Substitutions in a helical minibinder against a DNA topology modulation protein

The target was a DNA topology modulation protein from Paenibacillaceae: MKRVILVGCPGSGKSTLAKRLGEMTGLPVIHLDSLYWKPGWVASEPAEWRGTLAQLLERDEWLLDGNYTSTFEQRLKRADTVIMFDFPRWLCLYRVLKRVYLYRKQVRSDMAQGCPERLDWAFLKWVWSFRKRSRPLLLDKLENARSTHRVILFRKPQEVEAFLRDIES

The starting design was a minibinder of 69 residues: DAEEDRIFDVLSRAYLELVGSPDDPARFARLYERYAAAIARMFPENARLFQRLLDAIVEGRRAYLAAKQ

Predicted complex (target, then binder):
């Protein structure tokens, strides 16, 4: 496991897993949001974004956290492992609502510089819309990738804990 | 489904109003009670689910205020 893609429902805990895996494996962890969003939640230009991603993908070891479905195939060409958090959207929403107060003012390594944790309607809608916007496409791509990649799909939080125990042993 | 989207819309409005309220416990409690009552009236068959989601907002706020001190 040298080049890992992490995707899934926003608020599912994938950034937390990314950090833990980086600590356990020594893989460089890159949170794609921290590269894509400029201060004030300004999106990168498409060509700039693709160029930045291409440079990262030339490395031999990485753990890339982020959905960014339009560039998924680019990442897949280099990845050996794909991990998807496929939690029910109500669970993802519950976790977001519970924790967002706790992290409202924190500047985190997984967040873009100048982009504090979102507490607005756009973010809640982003969480809610994952099921229609991204999930079907990602599941189809993961199924097609099973023949060439290690594909790990988490549908419940307990499965994440079991996975971590297996890695520690 | 369409009911889940309506519920999400109501919960989103509740969340934004509760998050945006000043640090005034009485005002927060009044807003919470208003939304809890509205949810129970509008979506009786899913009231338990939405009560848990609304309670998540309360839990997060309580933890935030404790950490702020």

The site was a largely helical surface where target Trp90, Leu93, Tyr94, Leu97, Tyr101, Trp121, Leu124 and Trp128 formed an aromatic and aliphatic patch, bordered by basic residues such as Arg89 and Lys98. The binder met it with helices 1 and 3. All structures and outcomes here were computed, and none was measured in an experiment.

Each mutant was compared with the reference, the best design up to that point. Substituted residues always belong to the binder.

1. Phe8→Leu and Phe50→Met removed two rings, one in helix 1 against target Leu93, Leu124, Lys125 and Trp128, the other in helix 3 against target Trp90. Judged against the reference, the pair conferred greatly diminished predicted binding. The mutant could not be placed reliably, perhaps because aliphatic side chains covered the tryptophans less well.

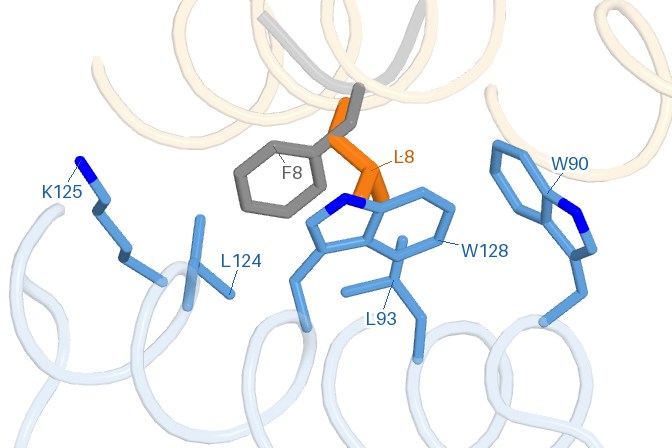
Phe8→Leu is overlaid on the reference pose, with the old side chain gray, the new one orange and target residues, including Leu93, Leu124 and Trp128, blue. These views use one predicted model apiece and draw its polar contacts as dashes; the discussion ignores those that don't recur across predictions.

2. Leu16→Ile in helix 1 and Phe28→Leu in helix 2 changed residues with no consistent target contact. When they were introduced, binding was predicted to weaken sharply. No dependable arrangement emerged. Lost contacts did not explain this, though the binder's own packing may have suffered.

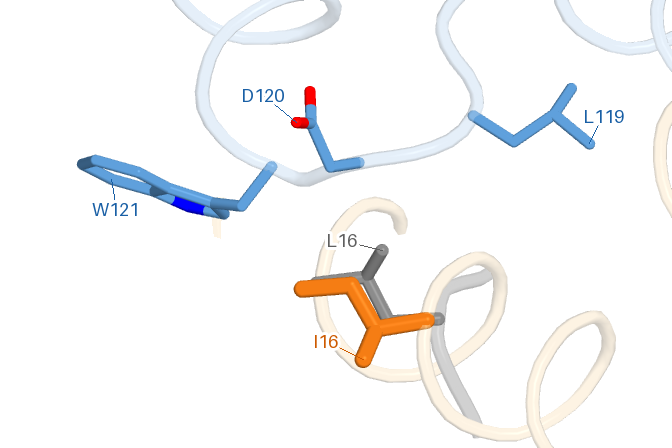
Leu16→Ile is overlaid on the reference pose near target Leu119, Asp120 and Trp121.

3. Phe50→Gly removed the ring beside target Trp90, and Gly60→Phe added one where helix 3 only grazed target Lys98 and Tyr101. With both adopted, the target was expected to be held more weakly. The binder's position became uncertain. Glycine may have loosened the helix, or the new ring may have crowded the target.

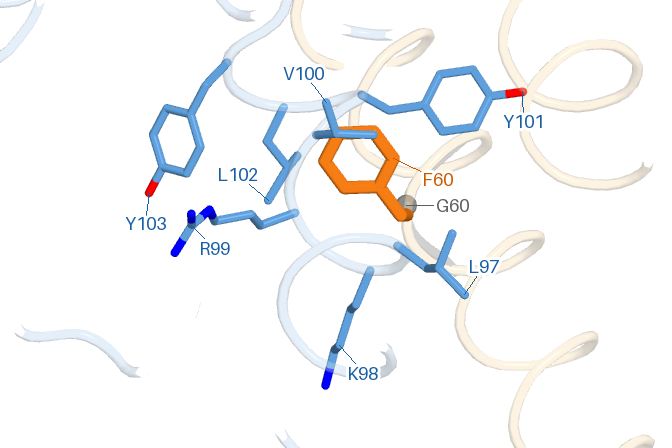
Gly60→Phe is overlaid on the reference pose near target Lys98, Tyr101 and Leu102.

4. Glu4→Ile replaced a helix 1 acid that formed salt bridges with target Arg89 and Arg131 and touched Trp90 and Trp128, while Phe50→Tyr added a hydroxyl near Trp90. Next to the reference, this mutant was predicted to bind far worse. It had no well-defined placement, plausibly in part because isoleucine cannot pair with arginine.

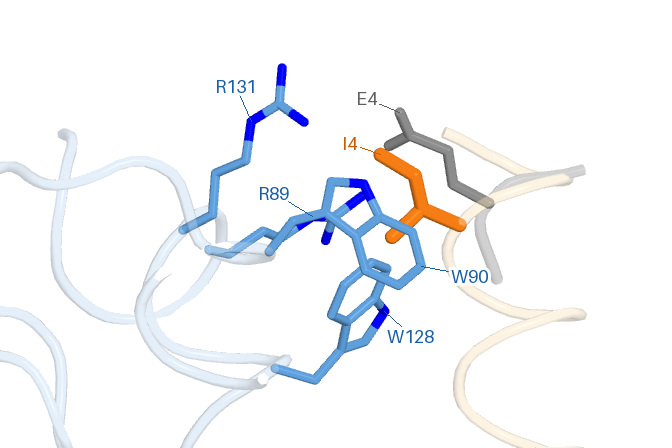
Glu4→Ile is overlaid on the reference pose among target Arg89, Trp90, Trp128 and Arg131.

5. Glu4→Tyr and Glu59→Tyr exchanged two acids for rings. The first had paired with target Arg89 and Arg131, and the second, in helix 3, with target Lys98. With both in place, modelled binding was much weaker than for the reference. The complex was poorly defined, and lost attraction to the basic border was a likely cause.

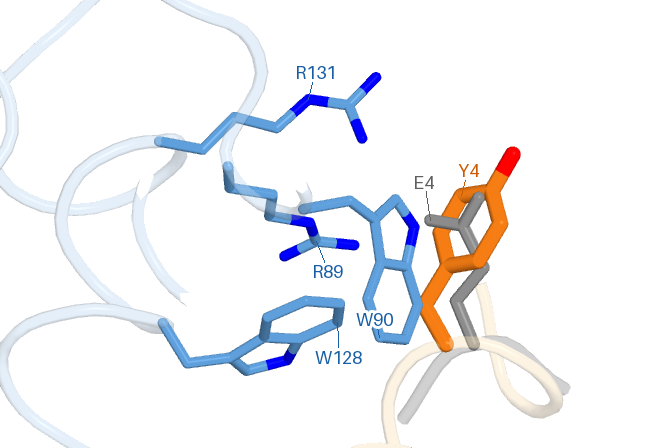
Glu4→Tyr is overlaid on the reference pose among target Arg89, Trp90, Trp128 and Arg131.

6. Asp5→Ile and Ser12→Arg altered helix 1, where the aspartate hydrogen-bonded to target Trp128 and the serine rested against target Trp121. Judged against the reference, they conferred much poorer predicted binding. No new contacts could be trusted. Isoleucine's side chain cannot hydrogen-bond, and a long, positive arginine may have suited this basic site badly.

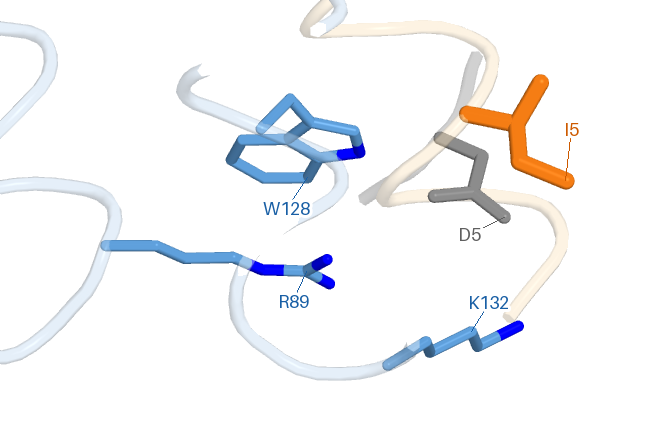
Asp5→Ile is overlaid on the reference pose near target Arg89, Trp128 and Lys132.

7. Phe8→Leu, Leu11→Ala and Tyr15→Leu shortened three helix 1 side chains that together covered target Leu93, Leu97, Val100, Leu124, Lys125 and Trp128. Once they were introduced, binding was predicted to weaken greatly. The binder found no convincing position, probably because too little hydrophobic bulk remained to fill the interface.

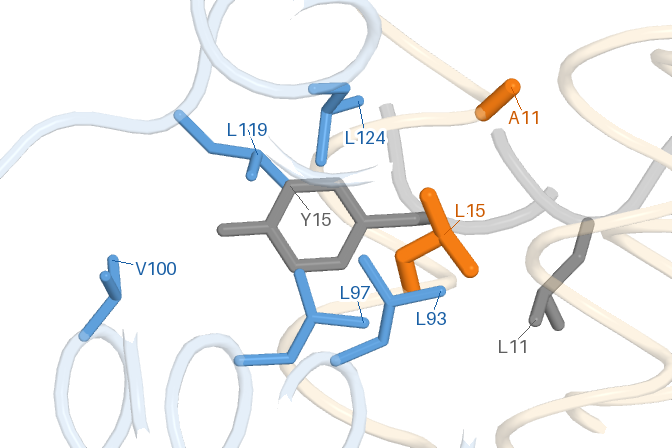
Tyr15→Leu and Leu11→Ala are shown with target Leu93, Leu97, Val100 and Leu124.

8. Asp5→Phe replaced the hydrogen-bond partner of target Trp128, and Leu11→Arg replaced a neighbour of target Leu97. With these adopted, the target was expected to be held far more weakly. The geometry was unresolved, but burying a charge against leucine could have been costly, as could losing the acid.

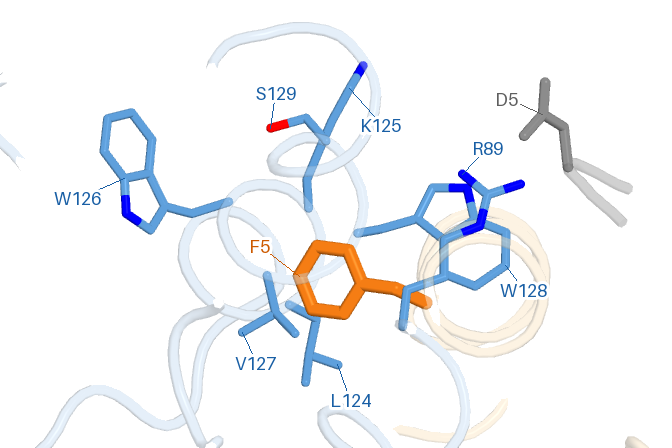
Asp5→Phe is overlaid on the reference pose near target Arg89, Lys125 and Trp128.

9. Asp5→Trp put a large ring in place of the acid bonded to target Trp128, and Glu59→Asp shortened the acid paired with target Lys98. Next to the reference, the mutant bound far worse in the prediction. It lacked a reliable placement, possibly because both polar contacts were disturbed.

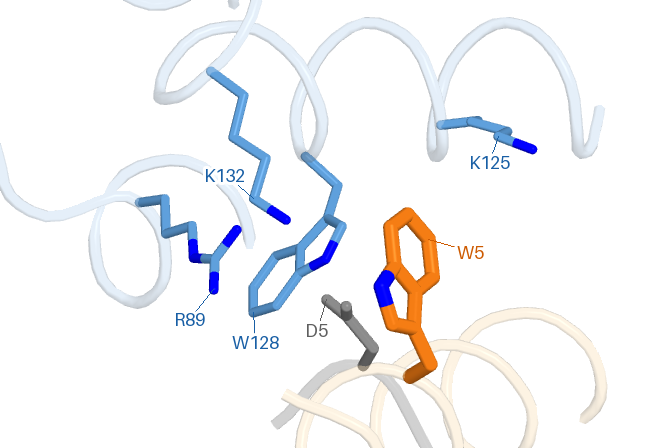
Asp5→Trp is overlaid on the reference pose near target Arg89, Lys125, Trp128 and Lys132.

10. Phe8→Pro replaced the ring lying among target Leu93, Leu124, Lys125 and Trp128, while Ala56→Val enlarged a helix 3 residue touching target Tyr94, Leu97 and Lys98. With both in place, computed binding was much weaker than for the reference. No clear complex formed. Proline probably distorted helix 1 besides removing the ring, and valine may have been too bulky. The starting design was still the reference.

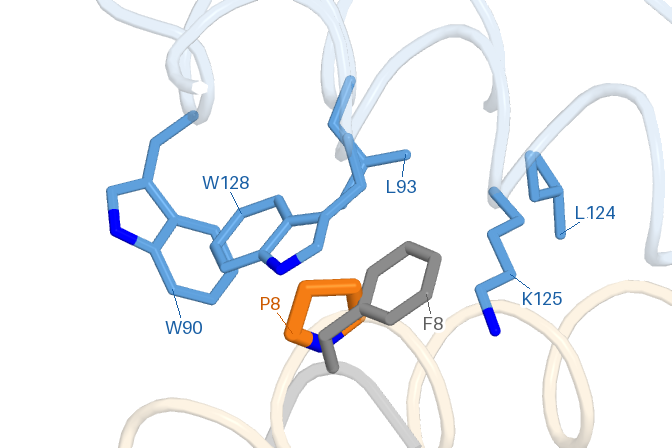
Phe8→Pro is overlaid on the reference pose among target Leu93, Leu124, Lys125 and Trp128.

11. Phe28→Trp enlarged a helix 2 ring with no regular target contact, and Phe50→Trp enlarged the ring against target Trp90. Judged against the reference, the pair conferred greatly improved predicted binding. Binder Trp50 kept that contact, Trp28 stayed off the target, and the binder shifted. Its Ser12 gained a hydrogen bond to target Trp121, its Tyr15 moved from target Val100 to Trp121, and its Ala63 reached target Tyr101. Binder Asp5 and Phe8 lost target Trp128 and Leu124, respectively. The larger rings may have reseated the helices, though neither could be credited alone. Both were carried forward.

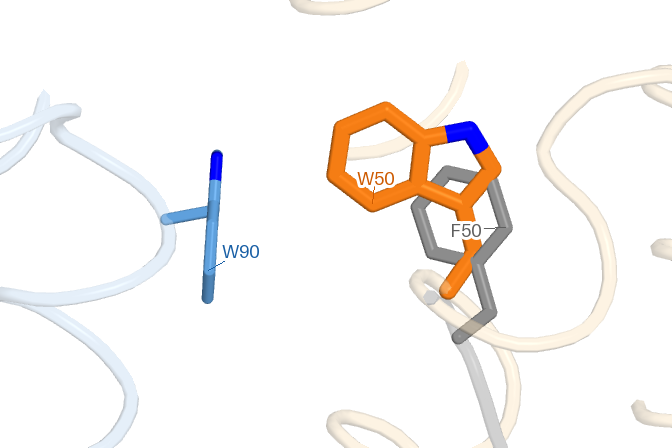
Phe50→Trp is shown with target Trp90.

12. Tyr15→Phe removed a hydroxyl from the ring now against target Trp121, and Trp50→Phe restored the smaller ring against target Trp90. When they were introduced into the new reference, binding was predicted to weaken sharply. The mutant could not be positioned with confidence, suggesting that the shifted arrangement relied on the hydroxyl, the larger ring or both.

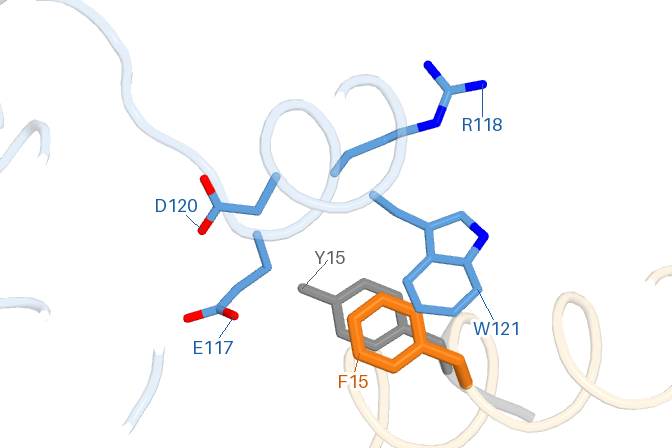
Tyr15→Phe is overlaid on the reference pose near target Arg118, Asp120 and Trp121.

13. Ser12→Ala and Tyr15→Phe removed hydroxyls from two neighbours of target Trp121, including the serine hydrogen-bonded to it, while Trp28→Phe reverted a residue outside the interface. With all three adopted, the target was expected to be held more tightly. The binder shifted again: its Ala12 still touched Trp121, but its Phe15 lay against target Leu97, Tyr101 and Leu119. Binder Glu4 and Asp5 gained hydrogen bonds to target Trp90 and Trp128, respectively, while parts of helix 3 left target Trp90 and Tyr94. A less polar helix 1 may have settled better onto the hydrophobic patch. Since Tyr15→Phe also appeared in the preceding mutant, the accompanying substitutions evidently mattered. This design became the reference.

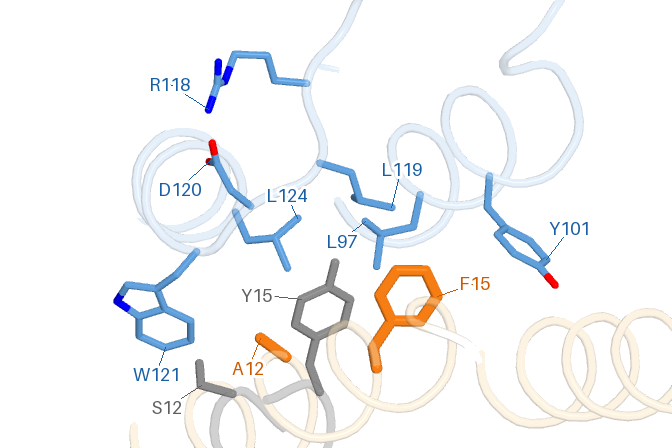
Tyr15→Phe and Ser12→Ala are shown with target Leu97, Tyr101, Leu119 and Trp121.

14. Phe15→Gln replaced the ring against target Leu97, Tyr101 and Leu119. Trp50→Phe reduced a side chain that now covered target Trp90, Leu93, Tyr94 and Leu97 and hydrogen-bonded to the Trp90 backbone. Next to the reference, this mutant was predicted to bind far worse. The binder moved, its Gln15 kept only Leu97, and its Phe50 had no stable partner. A polar amide was probably a poor match for the nonpolar patch, although its effect was not isolated.

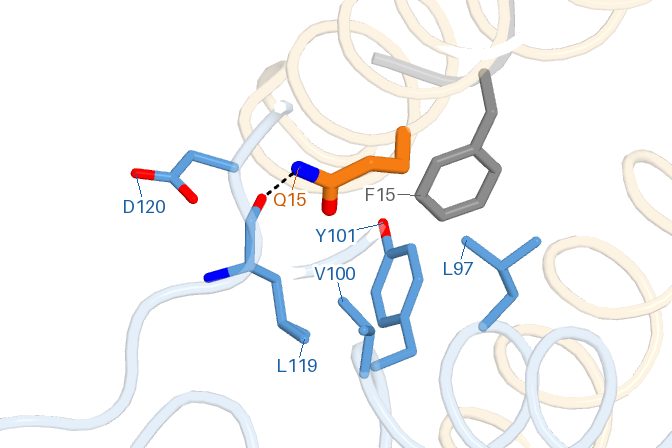
Phe15→Gln is shown with target Leu97, Val100, Tyr101 and Leu119.

15. Asp5→Glu lengthened an acid that paired with target Arg89 and Lys132 and hydrogen-bonded to Trp128. Leu16→Ile reshaped a residue that by now touched target Leu119, Asp120, Trp121 and Leu124. With both in place, modelled binding was much weaker than for the reference. No trustworthy placement remained. Charge and hydrophobicity were conserved, so side-chain reach or branching seemed to matter.

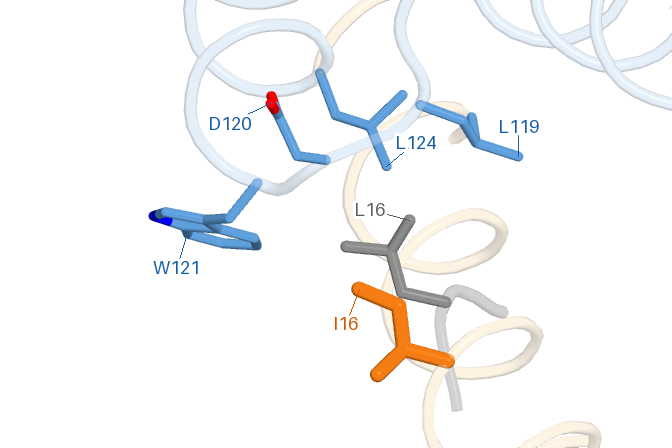
Leu16→Ile is overlaid on the reference pose among target Leu119, Asp120, Trp121 and Leu124.

16. Asp5→Met removed the acid engaging target Arg89, Lys132 and Trp128, and Ile57→Phe enlarged a helix 3 residue against target Tyr101. Judged against the reference, they conferred greatly diminished predicted binding. The interface could not be defined. Lost salt bridges were a plausible cause, as was crowding by the new ring.

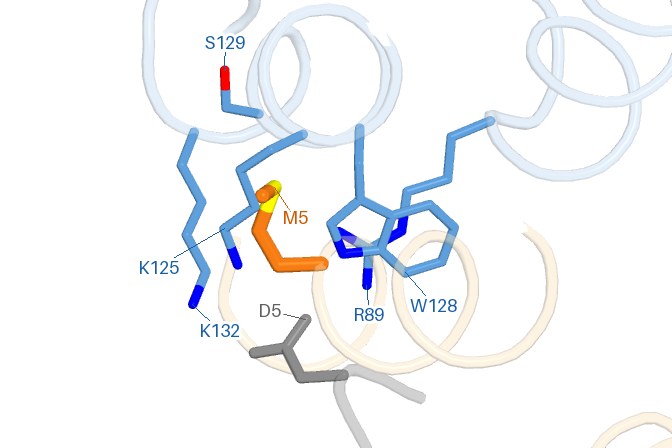
Asp5→Met is overlaid on the reference pose near target Arg89, Trp128 and Lys132.

17. Trp50→Phe replaced the indole that hydrogen-bonded to the backbone of target Trp90 and covered Trp90, Leu93, Tyr94 and Leu97. Arg52→Asp reversed the charge of a helix 3 residue that only brushed target Tyr94. When they were introduced, binding was predicted to improve. Binder Phe50 covered the same residues without the hydrogen bond, and Asp52 made no lasting contact. Binder Ala56 gained a backbone hydrogen bond with target Tyr101, while binder Phe15 and Leu53 lost target Leu119 and Tyr94, respectively. The contacts did not clearly explain the gain; a more negative binder may have suited the basic site at longer range. Both substitutions were carried forward.

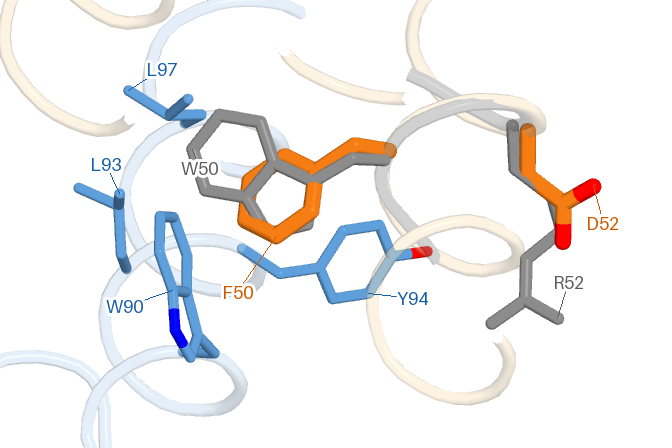
Trp50→Phe and Arg52→Asp are shown with target Trp90, Leu93, Tyr94 and Leu97.

18. Glu4→Val replaced the acid paired with target Arg89 and hydrogen-bonded to Trp90, and Ile57→Arg put a charge on the residue against target Tyr101. With these adopted, the target was expected to be held far more weakly. The binder's placement was unreliable. Both changes made it more positive, which probably worked against it at this site.

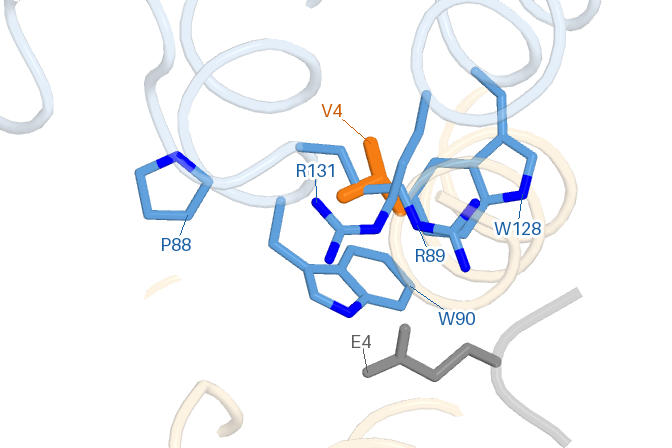
Glu4→Val is overlaid on the reference pose near target Arg89, Trp90, Trp128 and Arg131.

19. Leu16→Ala trimmed the side chain against target Asp120, Trp121 and Leu124, and Ala56→Phe enlarged the residue sharing a backbone hydrogen bond with target Tyr101. Next to the reference, the mutant was predicted to bind far worse. No credible arrangement was found. One substitution may have left a gap, and the other may have blocked a close approach.

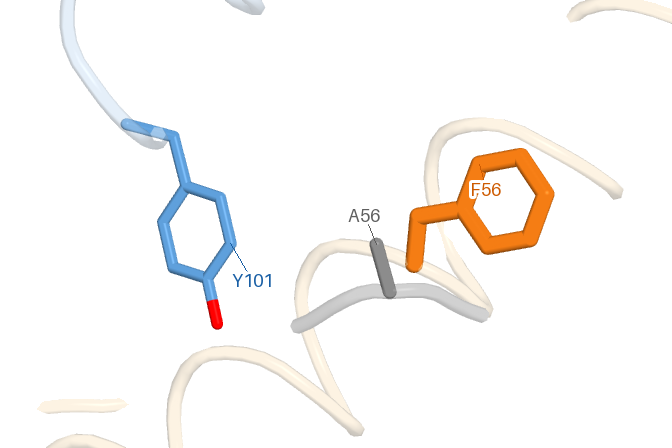
Ala56→Phe is overlaid on the reference pose beside target Tyr101.

The best design overall was mutant 17: DAEEDRIFDVLARAFLELVGSPDDPARFARLYERYAAAIARMFPENARLFQDLLDAIVEGRRAYLAAKQ

It differed from the start by Ser12→Ala, Tyr15→Phe and Arg52→Asp, and it was predicted to bind far better, with a confidently modelled interface. Both tryptophans from the first improvement had reverted, so a residue that belonged to one good combination was not necessarily needed in the next.

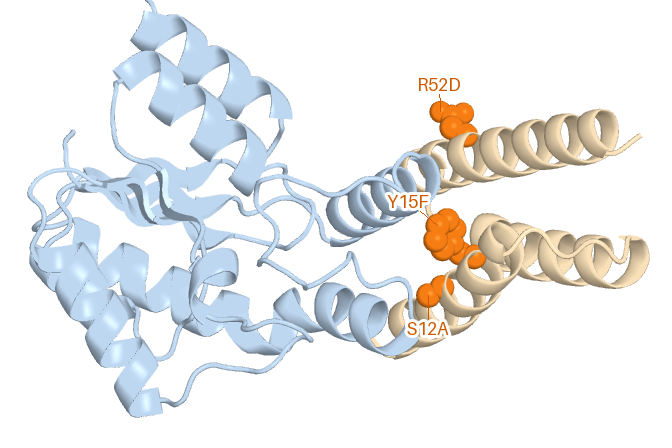
The final complex is shown with the target pale blue, the binder pale orange and the side chains from Ser12→Ala, Tyr15→Phe and Arg52→Asp as orange spheres.

The predictions favored a binder that covered the target's hydrophobic patch with rings. Binder Phe8 met target Leu93, Leu124 and Trp128; binder Phe15 met target Leu97, Val100 and Tyr101; and binder Phe50 met target Trp90, Leu93, Tyr94 and Leu97, a role tryptophan could also fill. Aliphatic residues completed the surface, with binder Leu16 against target Trp121 and binder Val19, Leu53 and Ile57 around target Tyr101. Small residues at binder positions 12 and 56 went with the best result. At the border, the predictions favored acids, with binder Glu4 and Asp5 pairing with target Arg89 and hydrogen-bonding to target Trp90 and Trp128.

They disfavored mutants that replaced those acids, added arginine to the binding face, shrank the hydrophobic residues of helix 1 or made them polar, enlarged positions 56, 57 or 60, or put proline or glycine into the contacting helices. Because every mutant carried several substitutions, these preferences were better supported for combinations than for any single residue.